# Designing a minibinder against RlpA

The target is a probable endolytic peptidoglycan transglycosylase, RlpA, from Myxococcota, possibly a single domain of it: MRGALVIAALMLAACGAQRARSEHASDDTTTTSATPVVLPVSDWRAAYVDRRALRTMEGAASYYHDSLAGRSTASGEPYDPTEYTAANRTLPFGTVLRIVRIDTGRSVIVRVNDRGPFGRRRRLLDLSRAAAEELGMIERGVVRVRAEVLELGD

The starting design is a 93-residue minibinder: MKVYRIEVTYESSSEDDEVIVLRFRVRLETEGEPPETFLAEVQYPKDPSERENIIIEISNKDGEPADLSSEVLEEIFDRVLEILEELLGVKLR

Modelled complex:
């Protein structure tokens, strides 16, 4: 009950610094990821390559341990490390995300089919092995990503 | 080449046992275009060892897709973090 009070007091004390402005010039021809994504028409992800984001989130992403292959996800699908999928705590199952690794600009398109990650490590996403490989994040294990919602699930 | 301005204004906060949730209004003014408004929501971990797990969400106020370049989007995230650092007295980047 009392934990909220400390931060609320800090918020009240910082009233004069609650606005930031910047002025920049931009190139109108640059819209999304710097890394082109080319997919075969038969790949379901092809329909989303040029889709605009409905919302954008930034947070830490990790990926499933290999021992989880075949276990049921919260959606009822088995976890398949070769599919392009993700876990998230709240997004509807079937939500399509573009995941952009912040430090490299590499990207991958995934669909949400699982819940999590849970626990005190409040990571944004757990990615399938295939998605993590495409982002080049296997050795690092955890990376910061921008997750762009391209289509909300049902 | 278009000129733009980004204005981030703190609106509210709430919290649970693990995170503080901070909410900001983002106003984007682009030369020759109507102003656009976005909402920014930050989940800030109370545990200092979890600072790399900060979550930032930017959404259009009306749920409509936004046609933002990656350059503009990165600037919006940077402005939100800057205000957050000032409000909380911390260094995040």
């Amino acid at each position: 009950m009392r934990g909220a009070l400390v931060i609320a007091a800090l918020m009240l004390a910082a009233c004069g610094a609650q606005r930031a402005r910047s002025e920049h010039a931009s190139d109108d021809t640059t819209t999304t990821s710097a890394t082109p994504v080319v997919l075969p028409v038969s790949d379901w992800r092809a329909a989303y390559v040029d889709r605009r984001a409905l919302r954008t989130m930034e947070g830490a992403a990790s990926y499933y341990h290999d021992s989880l292959a075949g276990r049921s996800t919260a959606s009822g699908e088995p976890y398949d490390p070769t599919e392009y999928t993700a876990a998230n705590r709240t997004l509807p199952f079937g939500t399509v995300l573009r995941i952009v690794r912040i430090d490299t600009g590499r990207s991958v398109i995934v669909r949400v089919n699982d819940r999590g990650p849970f626990g005190r490590r409040r990571r944004l996403l757990d990615l399938s092995r295939a998605a993590a490989e495409e982002l080049g994040m296997i050795e690092r294990g955890v990376v910061r990503v921008r997750a762009e919602v391209l289509e909300l699930g049902d | 080449m278009k000129v733009y301005r980004i204005e981030v204004t703190y609106e509210s906060s709430s919290e649970d046992d693990e995170v503080i949730v901070l909410r900001f209004r983002v106003r984007l003014e682009t030369e020759g275009e109507p102003p656009e408004t976005f909402l920014a929501e930050v989940q800030y971990p109370k545990d200092p060892s979890e600072r790399e797990n900060i979550i930032i969400e930017i959404s259009n106020k009306d749920g409509e897709p936004a046609d933002l370049s990656s350059e503009v989007l990165e600037e919006i995230f940077d402005r939100v973090l800057e205000i957050l650092e000032e409000l909380l007295g911390v260094k995040l980047r």

The site centres on the target strand from Leu54 to Ala60, bordered by Arg52, Arg144, Arg146 and an arginine-rich loop from Arg120 to Leu124. The binder's fourth strand pairs with this target strand through backbone hydrogen bonds, while its helix and loops rest alongside. In the starting model, the binder's first strand also pairs with a stretch near the target's N terminus.

All structures here are computed, as is every verdict on whether a change helps, harms or maintains binding. Each round alters the template, meaning the best binder so far.

## 1. p.Glu7Gln and p.Leu68Arg

With p.Glu7Gln and p.Leu68Arg, the binder is about as likely to bind, by the model, and the template stays. In the first strand, Glu7 forms salt bridges with target Arg19 and Arg21, whereas neutral Gln7 only rests against target Gln18. Loop position 68 has no lasting contact either way. The binder shifts, and its Glu52 and Asn53 reach target Arg123, perhaps offsetting the lost bridges.

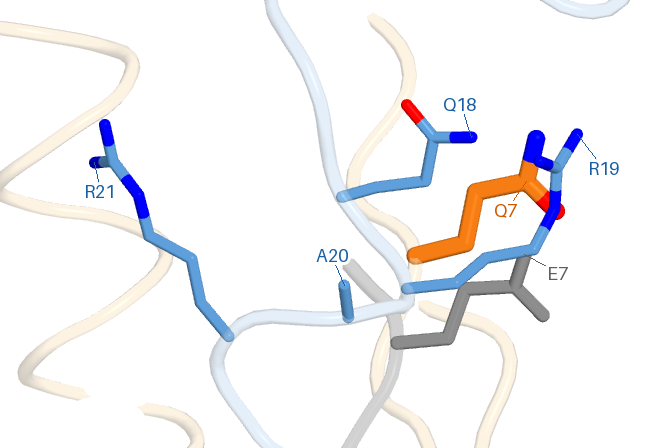
Position 7 in p.Glu7Gln beside target Gln18 to Arg21, with the old side chain gray, the new one orange and target residues blue. Here and below, any dashes link polar atoms that lie close in one sampled model; the discussion ignores those that don't recur across predictions.

## 2. p.Ile56Lys

The change p.Ile56Lys makes binding more likely, by the model, and becomes the template. Both residues hydrogen-bond from the fourth strand's backbone to target Glu58, but lysine also lies against that glutamate and forms a salt bridge with it. This pairing plausibly outweighs repulsion from nearby target Arg144. The pose moves too, bringing binder Asp16 into a salt bridge with target Arg122.

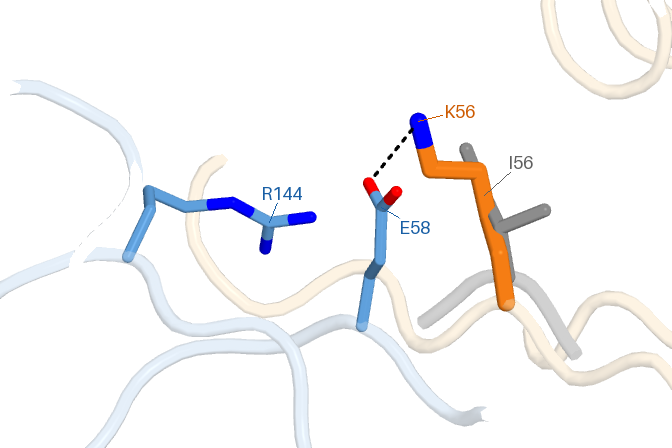
The p.Ile56Lys change with target Glu58 and Arg144.

## 3. p.Glu57Tyr and p.Ser69Ala

Combining p.Glu57Tyr with p.Ser69Ala leaves the binder far less likely to bind, by the model, and both are dropped. The template's Glu57 lies against target Arg55 and Met57 and forms a salt bridge with the arginine, which tyrosine cannot do. Loop residue Ser69 has no regular target partner. The variant cannot be placed reliably, so its contacts are unknown.

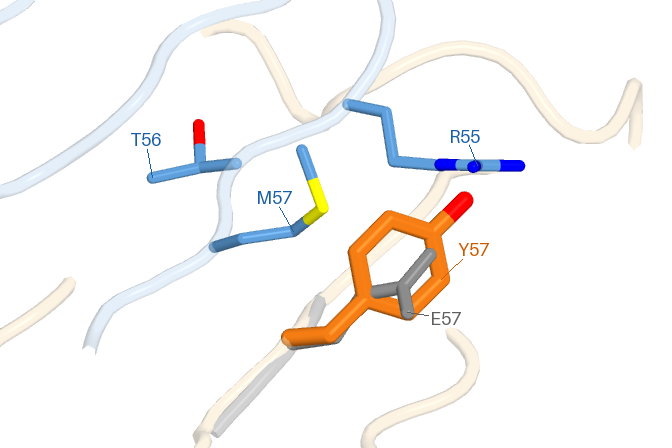
The p.Glu57Tyr change overlaid on the template's pose, near target Arg55, Thr56 and Met57.

## 4. p.Glu57Tyr and p.Pro65Phe

Here p.Glu57Tyr comes with p.Pro65Phe, and the model rates binding far less likely. The template is kept. Binder Pro65 sits against target Arg52 and Leu54, and phenylalanine would add bulk while loosening the loop. No dependable pose emerges. Two setbacks sharing Tyr57 suggest that the glutamate matters, though neither isolates it.

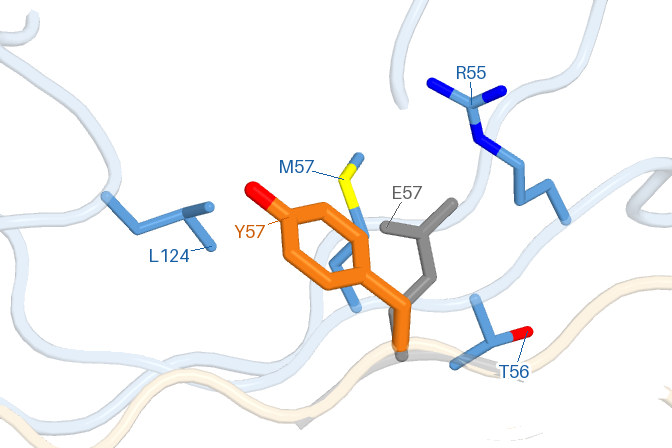
The p.Glu57Tyr change on the template's pose, with target Arg55, Thr56, Met57 and Leu124.

## 5. p.Glu18Asp

After p.Glu18Asp, the binder is much less likely to bind, by the model, so glutamate stays. From its loop, binder Glu18 makes a salt bridge with target Arg122. Aspartate keeps the charge but is one methylene shorter, and the variant's position becomes uncertain. Reach or loop shape may therefore matter as well as charge.

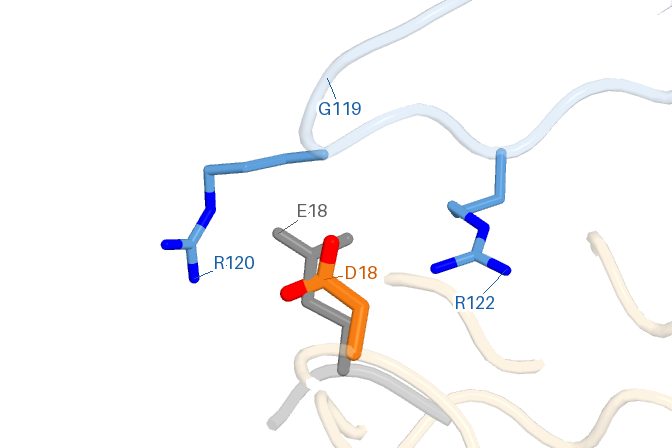
The p.Glu18Asp change on the template's pose, beside target Gly119, Arg120 and Arg122.

## 6. p.Lys2Met and p.Leu73Met

The pair p.Lys2Met and p.Leu73Met makes binding far less likely, by the model, and is discarded. Binder Lys2 has no persistent contact in this template, and Leu73 in the helix only grazes target Thr56 and Arg146. Such light contacts do not explain why the variant lacks a trustworthy pose.

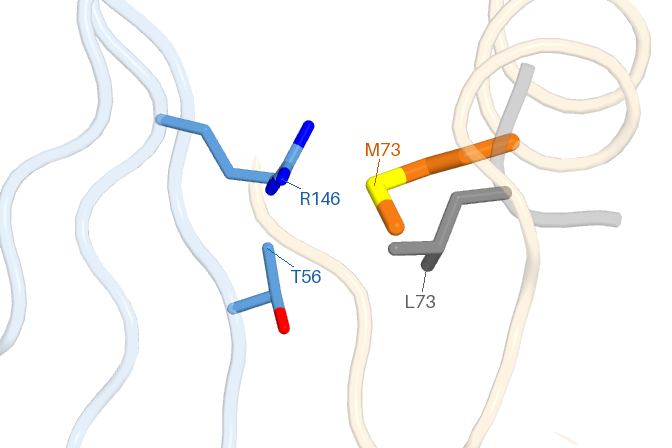
The p.Leu73Met change with target Thr56 and Arg146.

## 7. p.Val3Ala and p.Ile58Leu

A binder carrying p.Val3Ala and p.Ile58Leu is more likely to bind, by the model, and takes over as the template. Position 3 stays free of lasting contacts, and Leu58 retains isoleucine's backbone hydrogen bonding to target Thr56. Elsewhere, binder Glu18 settles against target Arg120, while binder Asp67 loses a salt bridge with target Arg52. The contacts give no clear reason for the gain, and neither change can claim it alone.

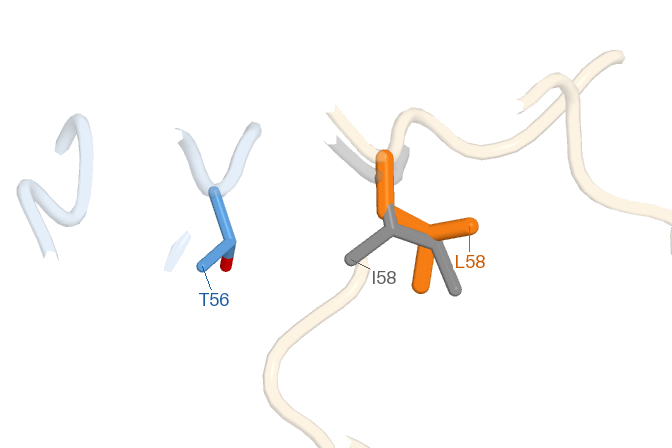
The p.Ile58Leu change next to target Thr56.

## 8. p.Glu50Asp and p.Asp67Tyr

With p.Glu50Asp and p.Asp67Tyr, the modelled likelihood of binding holds roughly steady, and the template stands. Binder Glu50 brushes target Arg120, while Asp50 brushes both Arg120 and Arg121. Tyr67 leans on target Arg52 as the aspartate does. Although the pose shifts, these loop positions appear tolerant.

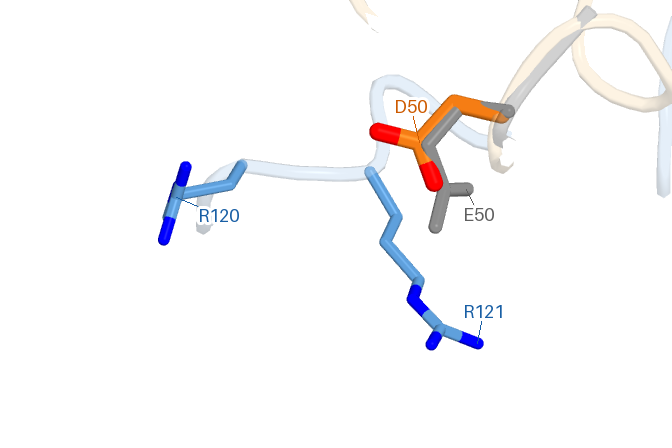
The p.Glu50Asp change near target Arg120 and Arg121, with the old binder laid onto the new pose.

## 9. p.Lys56Arg and p.Leu58Asn

Introducing p.Lys56Arg and p.Leu58Asn makes the binder far less likely to bind, by the model, and neither is kept. The original residues pair with the backbone of target Glu58 and Thr56, and the variant finds no reliable placement. Arginine preserves the charge that suits target Glu58 but puts a larger group near target Arg144. Asparagine is polar and a poor strand former. Either could disturb the pairing.

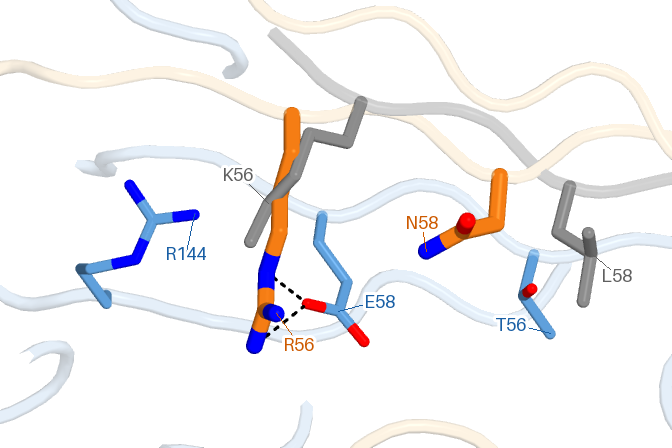
The p.Lys56Arg and p.Leu58Asn changes with target Thr56, Glu58 and Arg144.

## 10. p.Asp16Asn

For p.Asp16Asn, the model finds binding much less likely, so aspartate remains. Binder Asp16 has no stable contact in this template, so the contacts do not account for the variant's uncertain pose. It does bridge to target Arg122 in round 2, however, and its negative charge may help beside that basic loop.

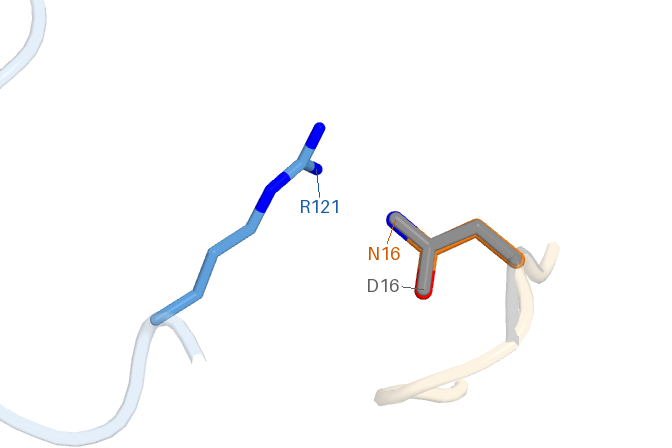
The p.Asp16Asn change on the template's pose, near target Arg121.

## 11. p.Ser70Thr

The p.Ser70Thr variant is about as likely to bind as the template, by the model, and is not adopted. Ser70 in the binder's helix hydrogen-bonds to target Arg146, which threonine only skims. That bond seems to contribute little.

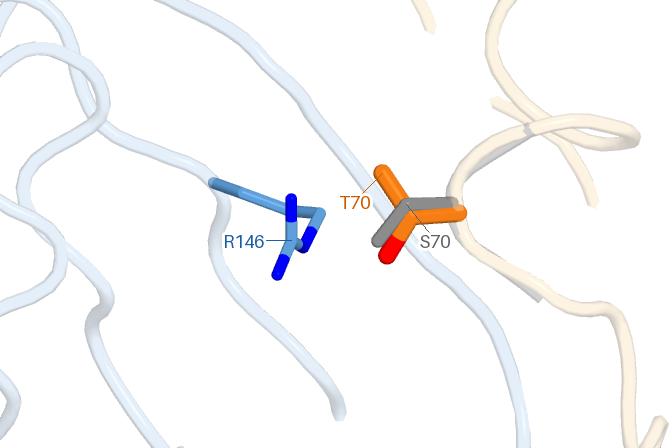
The p.Ser70Thr change beside target Arg146, with the old binder laid onto the new pose.

## 12. p.Ala66Glu and p.Phe77His

Binding is far less likely, by the model, with p.Ala66Glu and p.Phe77His, and the template is unchanged. Binder Ala66 hydrogen-bonds to the backbone of target Ala53, and helical Phe77 just reaches target Glu58. Both hydrophobic side chains become polar, which might upset local packing, but without a credible pose the cause stays open.

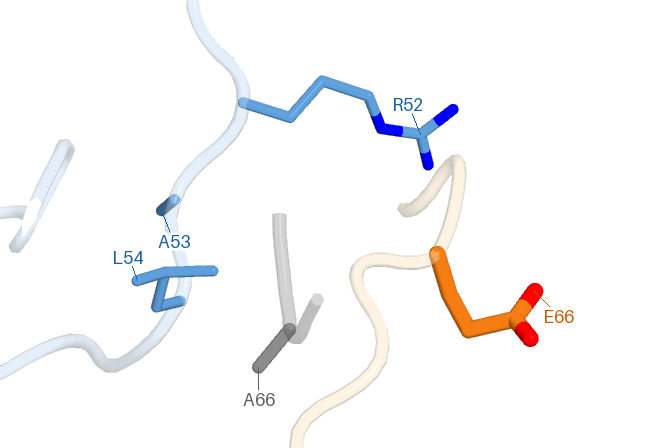
The p.Ala66Glu change on the template's pose, with target Arg52, Ala53 and Leu54.

## 13. p.Ser59Glu and p.Ser69Asp

Together, p.Ser59Glu and p.Ser69Asp make binding much less likely, by the model, and are set aside. Ser59 in the fourth strand touches target Arg55, while Ser69 has no consistent partner. Glutamate might be expected to suit the arginine, yet the variant has no settled position. Simple charge matching does not explain this result.

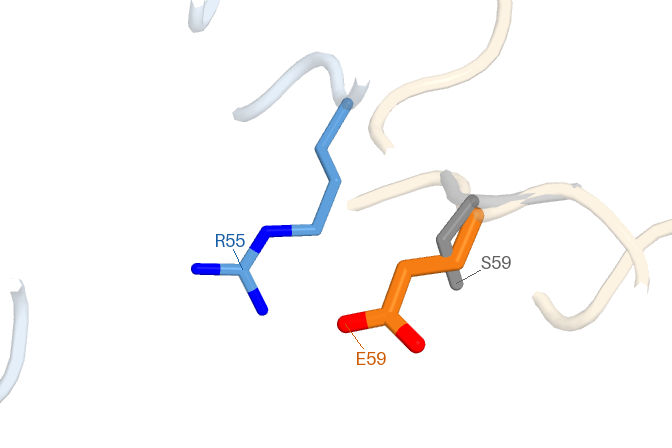
The p.Ser59Glu change on the template's pose, next to target Arg55.

## 14. p.Leu73Met

On its own, p.Leu73Met leaves the binder far less likely to bind, by the model, so leucine is retained. Binder Leu73 now nestles against target Thr56 and Arg146, whereas the methionine variant cannot be placed with confidence. Leucine's compact, branched shape may fit better than a flexible chain. This change could also account for round 6.

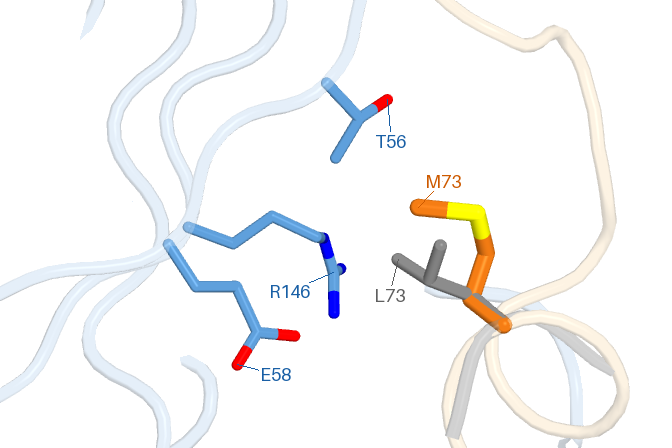
The p.Leu73Met change on the template's pose, with target Thr56, Glu58 and Arg146.

## 15. p.Ile55Arg

The model judges p.Ile55Arg far less likely to bind, and the template stays. In the fourth strand, binder Ile55 makes a hydrophobic contact with target Leu124. Arginine would bring a positive charge to that patch, close to target Arg89 and Arg144, which may be why no convincing pose is found.

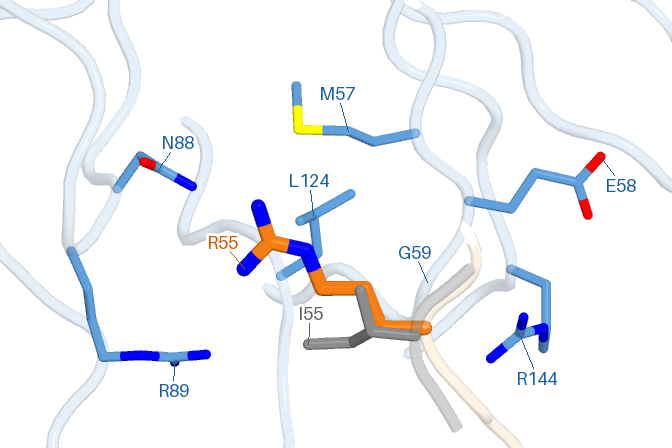
The p.Ile55Arg change on the template's pose, among target residues including Arg89, Leu124 and Arg144.

## 16. p.Ser59Lys and p.Ala66Ile

With p.Ser59Lys and p.Ala66Ile, the binder is more likely to bind, by the model, and both enter the template. Lys59 touches target Arg55 as serine does, despite the like charge. Ile66 keeps the backbone bond to target Ala53 and also reaches Arg55. Added nonpolar contact along that arginine may help, although the changes are not tested separately. Binder Glu18 and Asp67 lose their packing against target Arg120 and Arg52, respectively.

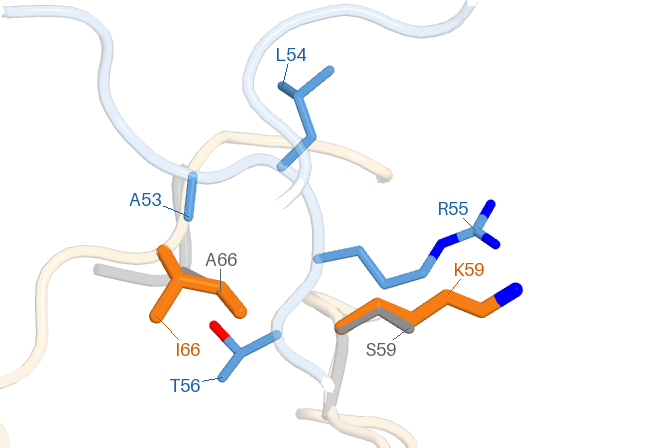
The p.Ser59Lys and p.Ala66Ile changes beside target Ala53 to Thr56, with the old binder laid onto the new pose.

## 17. p.Val26Ala

After p.Val26Ala, binding is about equally likely, by the model, and valine stays in the template. Neither residue at this second-strand position maintains contact with the target. Contacts with the target's N-terminal stretch rearrange, with no evident net effect.

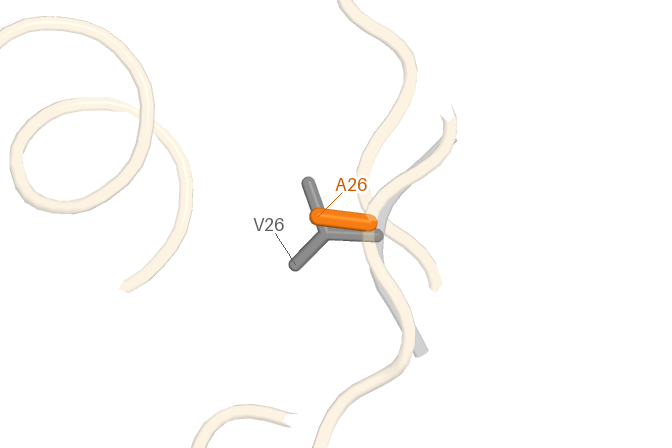
The p.Val26Ala change, with no target residue close enough to draw.

## 18. p.Ala40Val and p.Ser49Glu

The changes p.Ala40Val and p.Ser49Glu make the binder more likely to bind, by the model, and are carried forward. Neither the third-strand position 40 nor the loop position 49 holds a target contact, before or after. The pose shifts, binder Ile66 gains target Leu54, and several contacts with the target's N-terminal stretch disappear. Any benefit is probably indirect, perhaps through valine's preference for strands or glutamate's attraction to a basic surface.

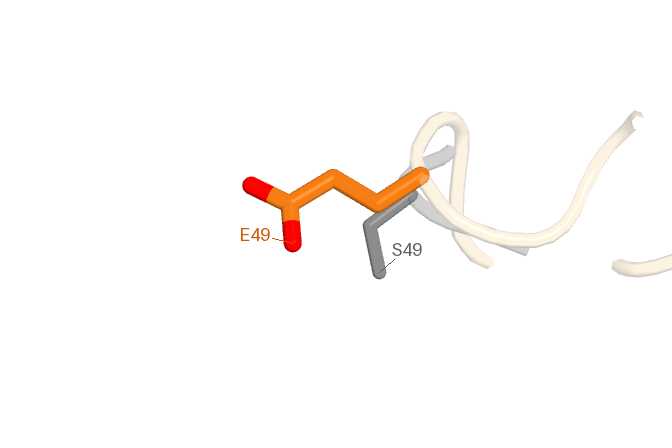
The p.Ser49Glu change, with the old binder laid onto the new pose and no target residue close enough to draw.

## The final design and what the target favors

The round 18 design is the best overall, with a confidently modelled interface, and is predicted to be far more likely to bind than the start. It carries p.Val3Ala, p.Ala40Val, p.Ser49Glu, p.Ile56Lys, p.Ile58Leu, p.Ser59Lys and p.Ala66Ile.

Its sequence is: MKAYRIEVTYESSSEDDEVIVLRFRVRLETEGEPPETFLVEVQYPKDPEERENIIKELKNKDGEPIDLSSEVLEEIFDRVLEILEELLGVKLR

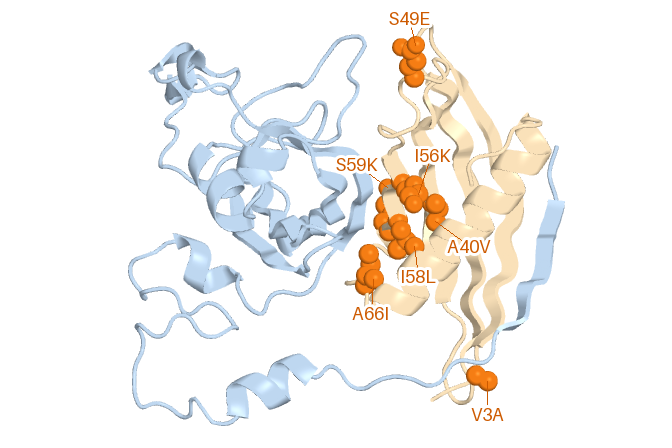
The final complex, with the target pale blue, the binder pale orange and side chains that differ from the start as orange spheres.

The predictions favor an interface built on the binder's fourth strand, with positions 56 and 58 pairing with the backbone of target Glu58 and Thr56. Along this strand, they favor hydrophobic Ile55 against target Leu124, Lys56 bridging to target Glu58, Glu57 bridging to target Arg55, and hydrophobic Leu58 against target Thr56. The backbone of binder Glu52 and Ile54 holds target Arg144, while contacts with the target's N-terminal stretch are absent from the final interface.

Beside the strand, the models favor nonpolar packing from binder Pro65, Ile66 and Leu73 across target Arg52 to Thr56. Facing the arginine-rich loop, they favor keeping binder Asp16, which ends up bridging to target Arg122, and Glu18.

The clearest things to avoid, by prediction, are arginine at binder position 55, methionine at 73, asparagine at 16 and aspartate at 18. Tyrosine at 57, asparagine at 58 and glutamate at 59 or 66 are suspect, but appear only alongside other changes.